A tyrosine on a loop of the target, a GNAT family N-acetyltransferase from Cytophagales, lay against the second helix of a 67-residue minibinder. All structures and changes in binding described here were computed, not measured.

Target sequence: METEQLKPVGVGERLERIRVGDADALSALCLEIYPQYYLHLWHDNGAWYQHMRYSPAALARELADAQTEFYWIKKEGYPVGYLKINLYARPDVDALPGAGLEIERIYLLRAYAGMGLGQGAMAWAEAVARWLGRDYAFLYTMDSSDARWFYEKIGYEKRGETRLAFEKMKPEYRGMYLMIKELR

Starting binder: MSKVEKAFEKLKEIFSEKLSEKDFDHLYEIVMYFFGDLDDKLSFEELYKKILNVFENFYLRKVYRFI

Co-folded model of the target and the binder:
Amino acid sequence: METEQLKPVGVGERLERIRVGDADALSALCLEIYPQYYLHLWHDNGAWYQHMRYSPAALARELADAQTEFYWIKKEGYPVGYLKINLYARPDVDALPGAGLEIERIYLLRAYAGMGLGQGAMAWAEAVARWLGRDYAFLYTMDSSDARWFYEKIGYEKRGETRLAFEKMKPEYRGMYLMIKELR
Amino acid sequence: MSKVEKAFEKLKEIFSEKLSEKDFDHLYEIVMYFFGDLDDKLSFEELYKKILNVFENFYLRKVYRFI
Repeated sequence: METEQLKPVGVGERLERIRVGDADALSALCLEIYPQYYLHLWHDNGAWYQHMRYSPAALARELADAQTEFYWIKKEGYPVGYLKINLYARPDVDALPGAGLEIERIYLLRAYAGMGLGQGAMAWAEAVARWLGRDYAFLYTMDSSDARWFYEKIGYEKRGETRLAFEKMKPEYRGMYLMIKELR
Repeated sequence: MSKVEKAFEKLKEIFSEKLSEKDFDHLYEIVMYFFGDLDDKLSFEELYKKILNVFENFYLRKVYRFI
């Protein structure tokens, strides 16, 4: 994993592996980021979801998962976001051969959005996928957001739809697009 | 059977009402990819704990992403 060779052009940011021992710090960052974007998705303003997914204990279990890697997204040496990837994954698309890399989470503090850091994190994840010999990278994005167009611009194609099953999530936000980029 | 395969079979039984055979085929690929070469380097208890964590996280992603 040679992440430093894949740094975004012209910026001092980089991707740094998050370790199991960093779970408290990761939890703090997740709980700072999530409210900046996503509370309106939930009938309970995200209280249940944040506790369930972003507690230090929940993150420690994910950080210890052999197929999962988390990375700090750094700006001038400081974590301002994070990336979560699953290294040996398959979307639920029966005709898709081989193994893929899933880009499961890519989040930035709002003050650092729009600076190319997300694009750099995507490029790095795709380089990891190529290094591992994965046939594709994929992700799920909300059908209620404009993010689909960004992913299409960088080579992802909508290949499916699904719905999230969270009863606490408002129904209009449960739709998801499966986006896939083949890495040949 | 190797320790990795023994751990897998025990966990497959534990998750039998939560996961499908297609899920177990995928989990087997994951488990052998990441742990197959560790069979003689980690104890059964260490391998079981790590593989259990993979199963649990796989199930949680399935439940919270597709249902």

That tyrosine was the target's Tyr88. The binder's third helix ran past target Arg61 and Asp65, and its C-terminal tail reached Met52, Tyr140 and Phe166. Each step made replacements in the parent sequence, meaning the best binder found up to that point.

## Step 1: Phe66 and Ile67

The Phe66→Ile, Ile67→Ala variant was built from the parent sequence and was predicted to be much the weaker binder. Phe66 had rested on target Tyr140, whereas Ile66 only grazed Tyr49, Leu164 and Phe166. Ala67 traded a faint contact with target Leu164 for a backbone hydrogen bond to Tyr107, and the binder shifted. Poorer tail packing may have been the cause, and neither replacement was kept.

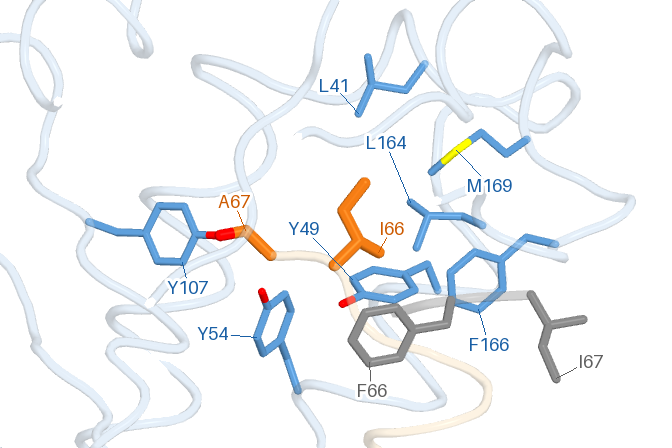
Phe66→Ile and Ile67→Ala near target Tyr49, Tyr107, Leu164 and Phe166, with the old binder superposed on the new pose (old side chains gray, new orange, target residues blue). Dashes in these pictures mark polar contacts in a single prediction; some don't hold up in repeat predictions, and the text doesn't count them.

## Step 2: Phe34 and Phe66

Binding of the Phe34→Asn, Phe66→Val variant was predicted to be far weaker than that of the parent sequence. No reliable bound arrangement emerged. Phe34 had covered target Ala66, Gln67, Leu87 and Tyr88, a patch that a small polar amide would probably fill poorly, although the ring on target Tyr140 was removed too. The pair was discarded.

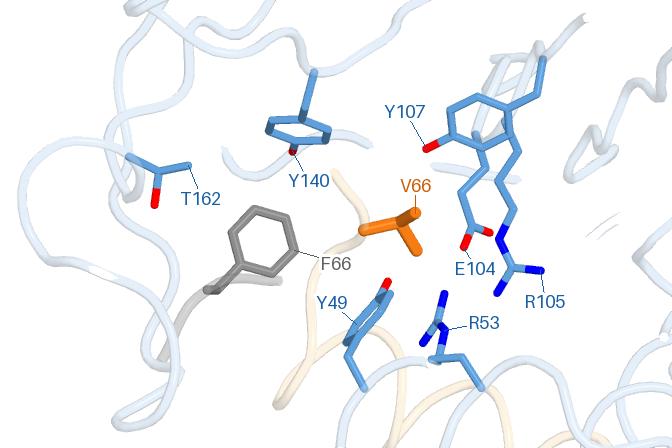
Phe66→Val, overlaid on the earlier pose, near target Glu104, Arg105 and Tyr140.

## Step 3: His26 and Ile67

Relative to the parent sequence, His26→Glu with Ile67→Pro left the predicted association about unchanged. Glu26 still lay against target Arg90 but lacked the histidine's contact with Ala89 and its hydrogen bond to the Tyr88 backbone. Pro67 gained a backbone hydrogen bond to target Tyr107, so loss and gain may have cancelled. The parent sequence stayed.

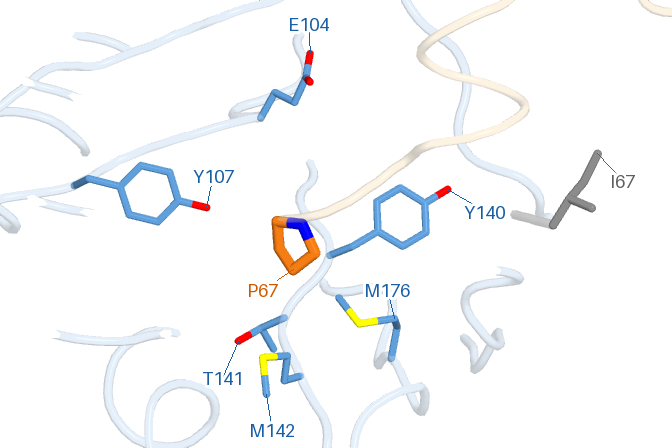
Ile67→Pro near target Tyr107, Tyr140 and Met142, with the old binder superposed on the new pose.

## Step 4: Glu29 and Phe34

The Glu29→Val, Phe34→Ile variant was modelled as a far weaker binder and was dropped. It could not be placed with confidence. Glu29 had leaned on target Tyr88 and formed a salt bridge with Arg90, which valine cannot do. Isoleucine preserved the nonpolar character of Phe34 but perhaps lacked its reach.

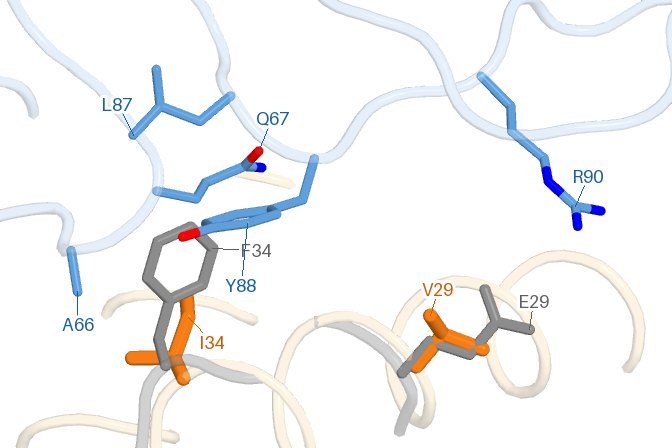
Glu29→Val and Phe34→Ile beside target Ala66, Leu87, Tyr88 and Arg90.

## Step 5: His26 and Phe66

With His26→Gln and Phe66→Ser, predicted binding was stronger than that of the parent sequence. Gln26 retained only the contact with target Arg90. Ser66 left target Tyr140 and nestled against Glu104 and Arg105, hydrogen-bonding to both, while the binder's Tyr64 gained a backbone hydrogen bond to target Arg53. A small hydroxyl plausibly suited this charged spot, though serine was not tested alone. Both replacements were carried forward.

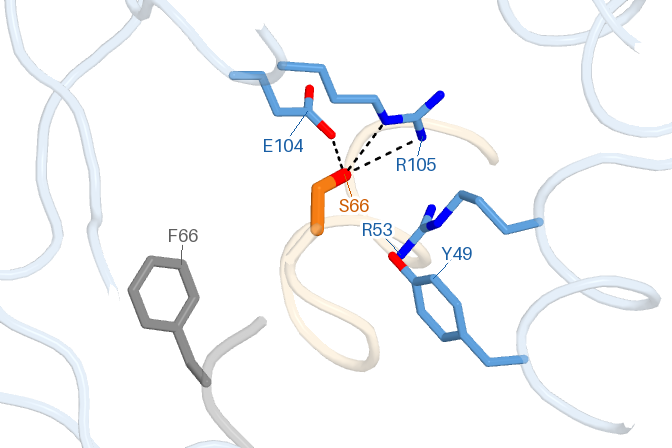
Phe66→Ser beside target Glu104 and Arg105, with the old binder superposed on the new pose.

## Step 6: Lys10 and Tyr64

Lys10→Ile with Tyr64→Asp greatly weakened the predicted association, and the pair was rejected. The complex had no dependable geometry. Lys10 had made no lasting target contact, but Tyr64 had sat against target Trp48, Met52 and Phe166. Putting a carboxylate among those nonpolar side chains was the likelier cause.

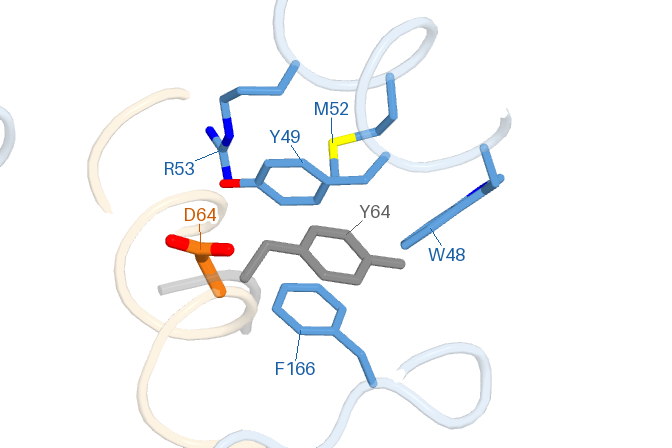
Tyr64→Asp beside target Trp48, Met52 and Phe166.

## Step 7: Ile14 and Asp37

The Ile14→Glu, Asp37→Pro variant was predicted to be neither stronger nor weaker than the parent sequence, which was retained. Neither position held a steady target contact before or after. Elsewhere, binder Asn57 met target Glu62 and binder Lys62 formed a salt bridge with target Asp92, with no evident net benefit.

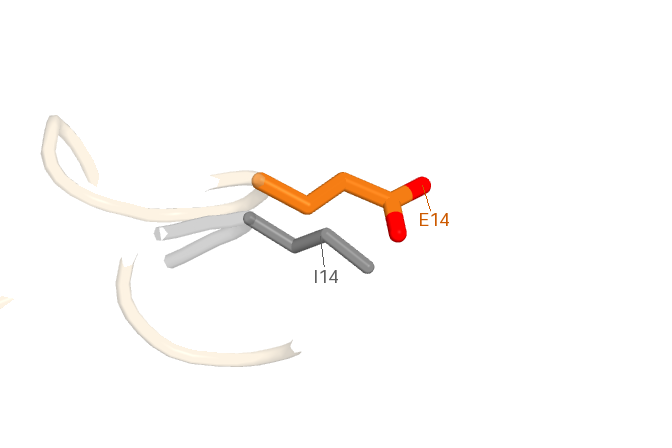
Ile14→Glu, with no target residue near enough to be drawn.

## Step 8: Ala7 and Tyr33

Computed binding of the Ala7→Val, Tyr33→Glu variant exceeded that of the parent sequence. Position 7 stayed clear of the target. Tyr33 had touched target Tyr88 and hydrogen-bonded to Arg134, whereas Glu33 formed a salt bridge with that arginine. The charge pairing may have outweighed the lost contacts, which also included binder Phe34 with target Tyr88 and binder Asn53 with the backbone of target Ala64. Both replacements were adopted.

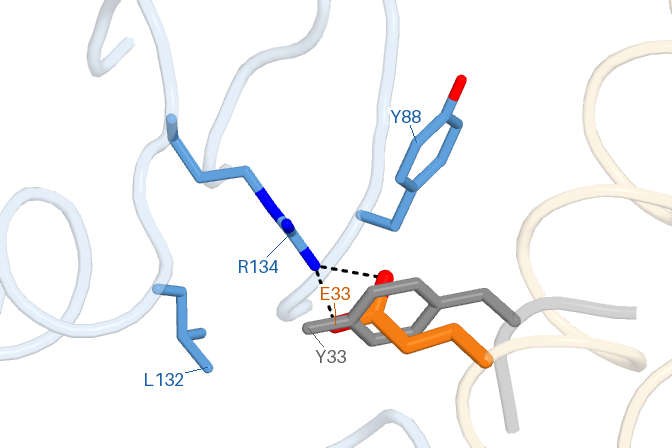
Tyr33→Glu beside target Tyr88 and Arg134.

## Step 9: Asn57 and Leu60

Relative to the parent sequence, Asn57→Ala with Leu60→Trp sharply weakened the predicted association. Ala57 still touched target Asp65 but could not reproduce the amide's hydrogen bonds to that residue and the Arg61 backbone. Trp60 added packing on target Met52, which apparently did not compensate. Neither was kept.

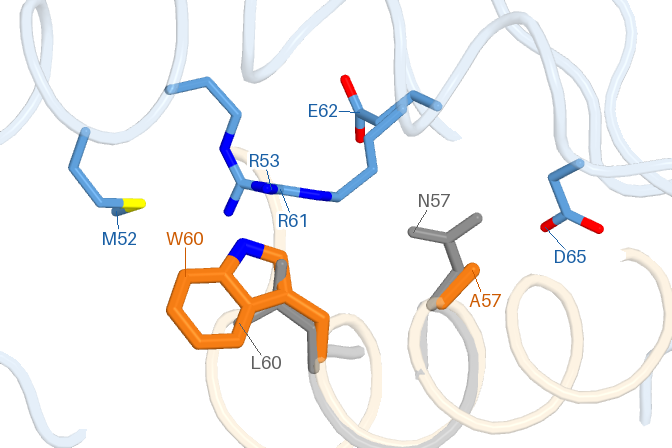
Asn57→Ala and Leu60→Trp near target Met52, Arg61 and Asp65.

## Step 10: Arg61 and Tyr64

The Arg61→Tyr, Tyr64→Glu variant was expected to be much the weaker binder and was set aside. Its position on the target was uncertain. The binder's Arg61, though close to the like-charged target Lys84, had formed a salt bridge with Asp65 and lain against Asn86 and Glu104. Its charge was removed just as an acid again displaced the ring on target Met52 and Phe166, and either loss could have been decisive.

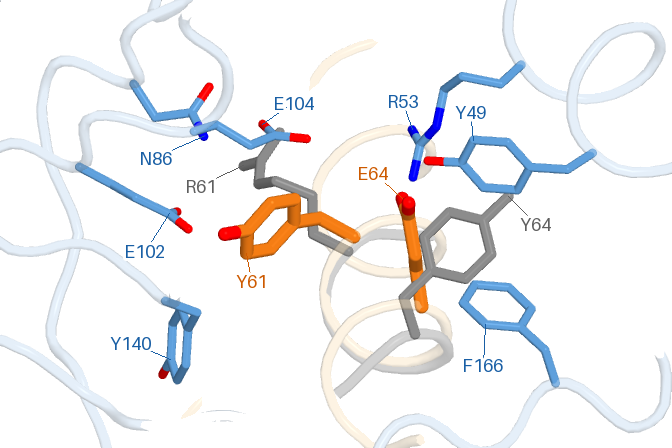
Arg61→Tyr and Tyr64→Glu, overlaid on the earlier pose, near target Asn86, Glu104 and Phe166.

## Step 11: Gln26 and Asn53

Binding of the Gln26→Trp, Asn53→Tyr variant was predicted to fall far below that of the parent sequence, so it went no further. Trp26 extended the glutamine's contacts with target Tyr88 and Arg90 to Ala89 and Ala99. Tyr53 lay on target Arg61 and Ala64 but lost the hydrogen bond to the Arg61 backbone. Binder Phe34 and Asn57 also gained packing, on target Tyr88 and Glu62 respectively. The lost hydrogen bond may have mattered more than all this added surface.

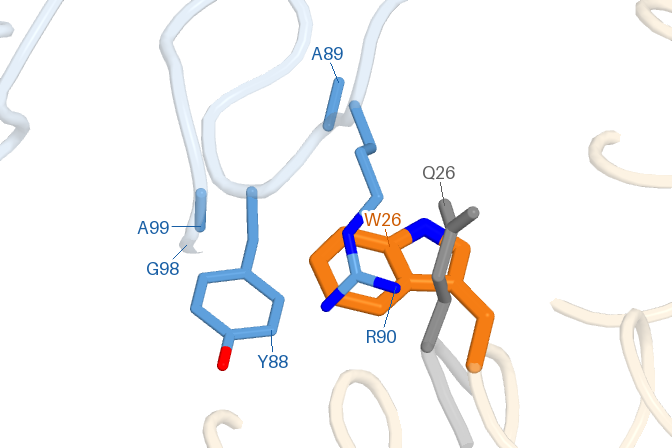
Gln26→Trp beside target Tyr88, Ala89, Arg90 and Ala99.

## Step 12: Phe8 and Asp37

Phe8→Tyr with Asp37→Pro strengthened the predicted association, and this variant became the parent sequence. Neither position made a steady target contact in either form, so contacts did not explain the gain. Pro37 had brought no improvement alongside Glu14, which hinted at a role for Tyr8 without establishing one.

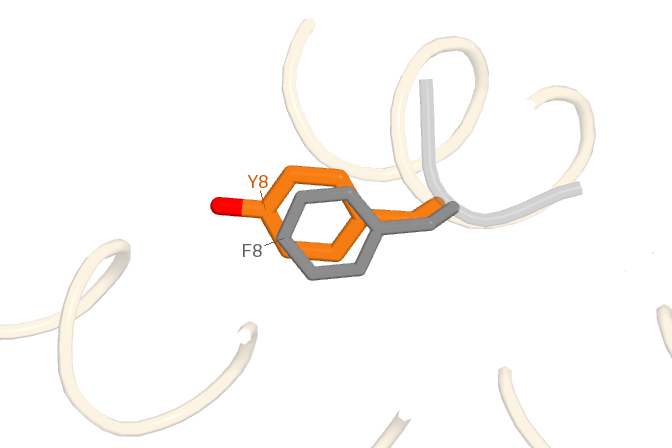
Phe8→Tyr, with no target residue close enough to appear.

## Step 13: Glu29 and Ser66

The Glu29→Lys, Ser66→Thr variant was modelled as a much weaker binder and was discarded. Lys29 gave up the glutamate's packing on target Tyr88 and put a positive charge near Arg90. Thr66 lost the hydrogen bonds to target Glu104 and Arg105 and merely brushed Tyr49, Glu104 and Tyr107. Charge repulsion and a poor fit of the added methyl group may both have contributed.

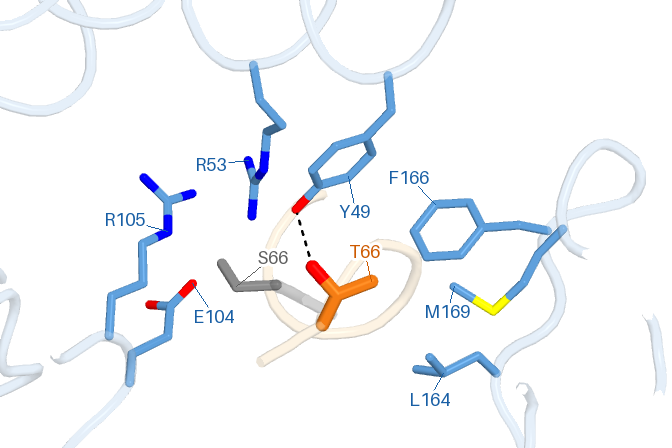
Ser66→Thr near target Tyr49, Glu104 and Arg105.

## Step 14: Arg65 and Ile67

With Arg65→Ile and Ile67→Phe, predicted binding was weaker than that of the parent sequence, which stood. Ile65 still rested on target Tyr140 and Leu164 but lacked the salt bridge to Glu102. Ile67 had by now settled against target Trp42, Tyr49, Leu164 and Met169. Phe67 also reached Leu41 and Met142, but lost a backbone hydrogen bond to Tyr49, while binder Arg61 parted from target Glu104. The extra nonpolar contact apparently did not repay the polar losses.

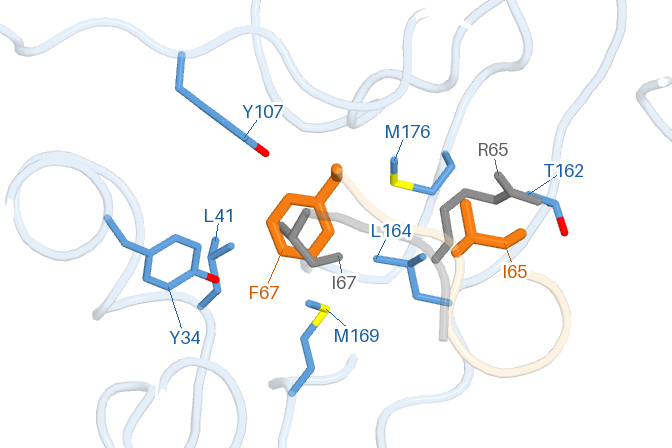
Arg65→Ile and Ile67→Phe near target Leu41, Tyr107, Leu164 and Met169.

## Step 15: Glu29 and Phe34

Relative to the parent sequence, Glu29→Arg with Phe34→Tyr greatly weakened the predicted association, and both were rejected. No trustworthy complex was obtained. Arginine in place of the glutamate on target Tyr88 would probably be repelled by Arg90, and the added hydroxyl may have fitted poorly where the binder's Phe34 had met target Ala66, Gln67 and Leu87.

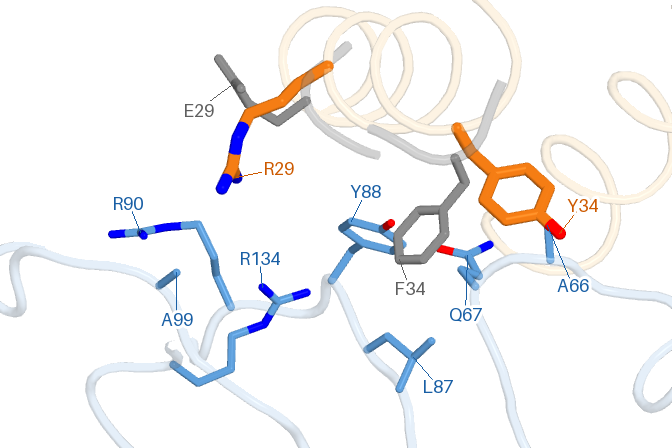
Glu29→Arg and Phe34→Tyr beside target Ala66, Leu87, Tyr88 and Arg90.

## Step 16: Phe34 and Ser66

The Phe34→Asn, Ser66→Phe variant was predicted to be far the weaker binder and was not kept. Asn34 held target Ala66 but lost Gln67 and Leu87. Phe66 only skimmed target Tyr49, Glu104, Arg105 and Tyr140, without the serine's hydrogen bonds. Binder Tyr64 lost its backbone bond to target Arg53, and binder Ile67 left target Leu164, suggesting that both helix and tail had loosened.

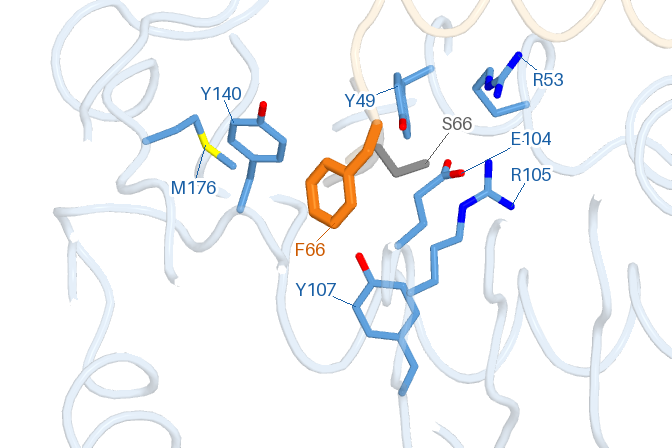
Ser66→Phe near target Glu104, Arg105 and Tyr140.

## What the predictions favored

The best design came from step 12 and carried Ala7→Val, Phe8→Tyr, His26→Gln, Tyr33→Glu, Asp37→Pro and Phe66→Ser. It was predicted to bind far better than the starting binder, through a confidently modelled interface.

Final binder: MSKVEKVYEKLKEIFSEKLSEKDFDQLYEIVMEFFGPLDDKLSFEELYKKILNVFENFYLRKVYRSI

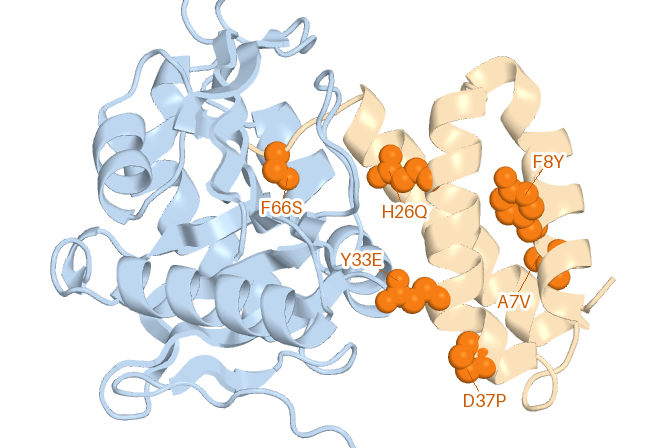
The whole final complex, with the target pale blue, the binder pale orange and side chains that differ from the start as orange spheres.

Because replacements came in pairs, preferences at single positions remained inferences. On the binder's second helix, the predictions favored Phe34 against target Ala66, Gln67 and Leu87, Glu29 against Tyr88, Gln26 beside Arg90, and Glu33 paired with Arg134. On the third helix, they favored amides at 53 and 57 to hydrogen-bond with the target's Arg61 backbone, and arginine at 61 to pair with target Asp65.

In the tail, they favored an aromatic ring at 64 against target Trp48, Met52 and Phe166, arginine at 65 for Glu102, serine at 66 for Glu104 and Arg105, and a nonpolar residue such as isoleucine at 67 near Trp42, Tyr49, Leu164 and Met169.

They argued against positive charge at binder position 29, acids at 64, replacing Phe34, β-branched residues at 66, and trading hydrogen bonds or salt bridges for nonpolar bulk.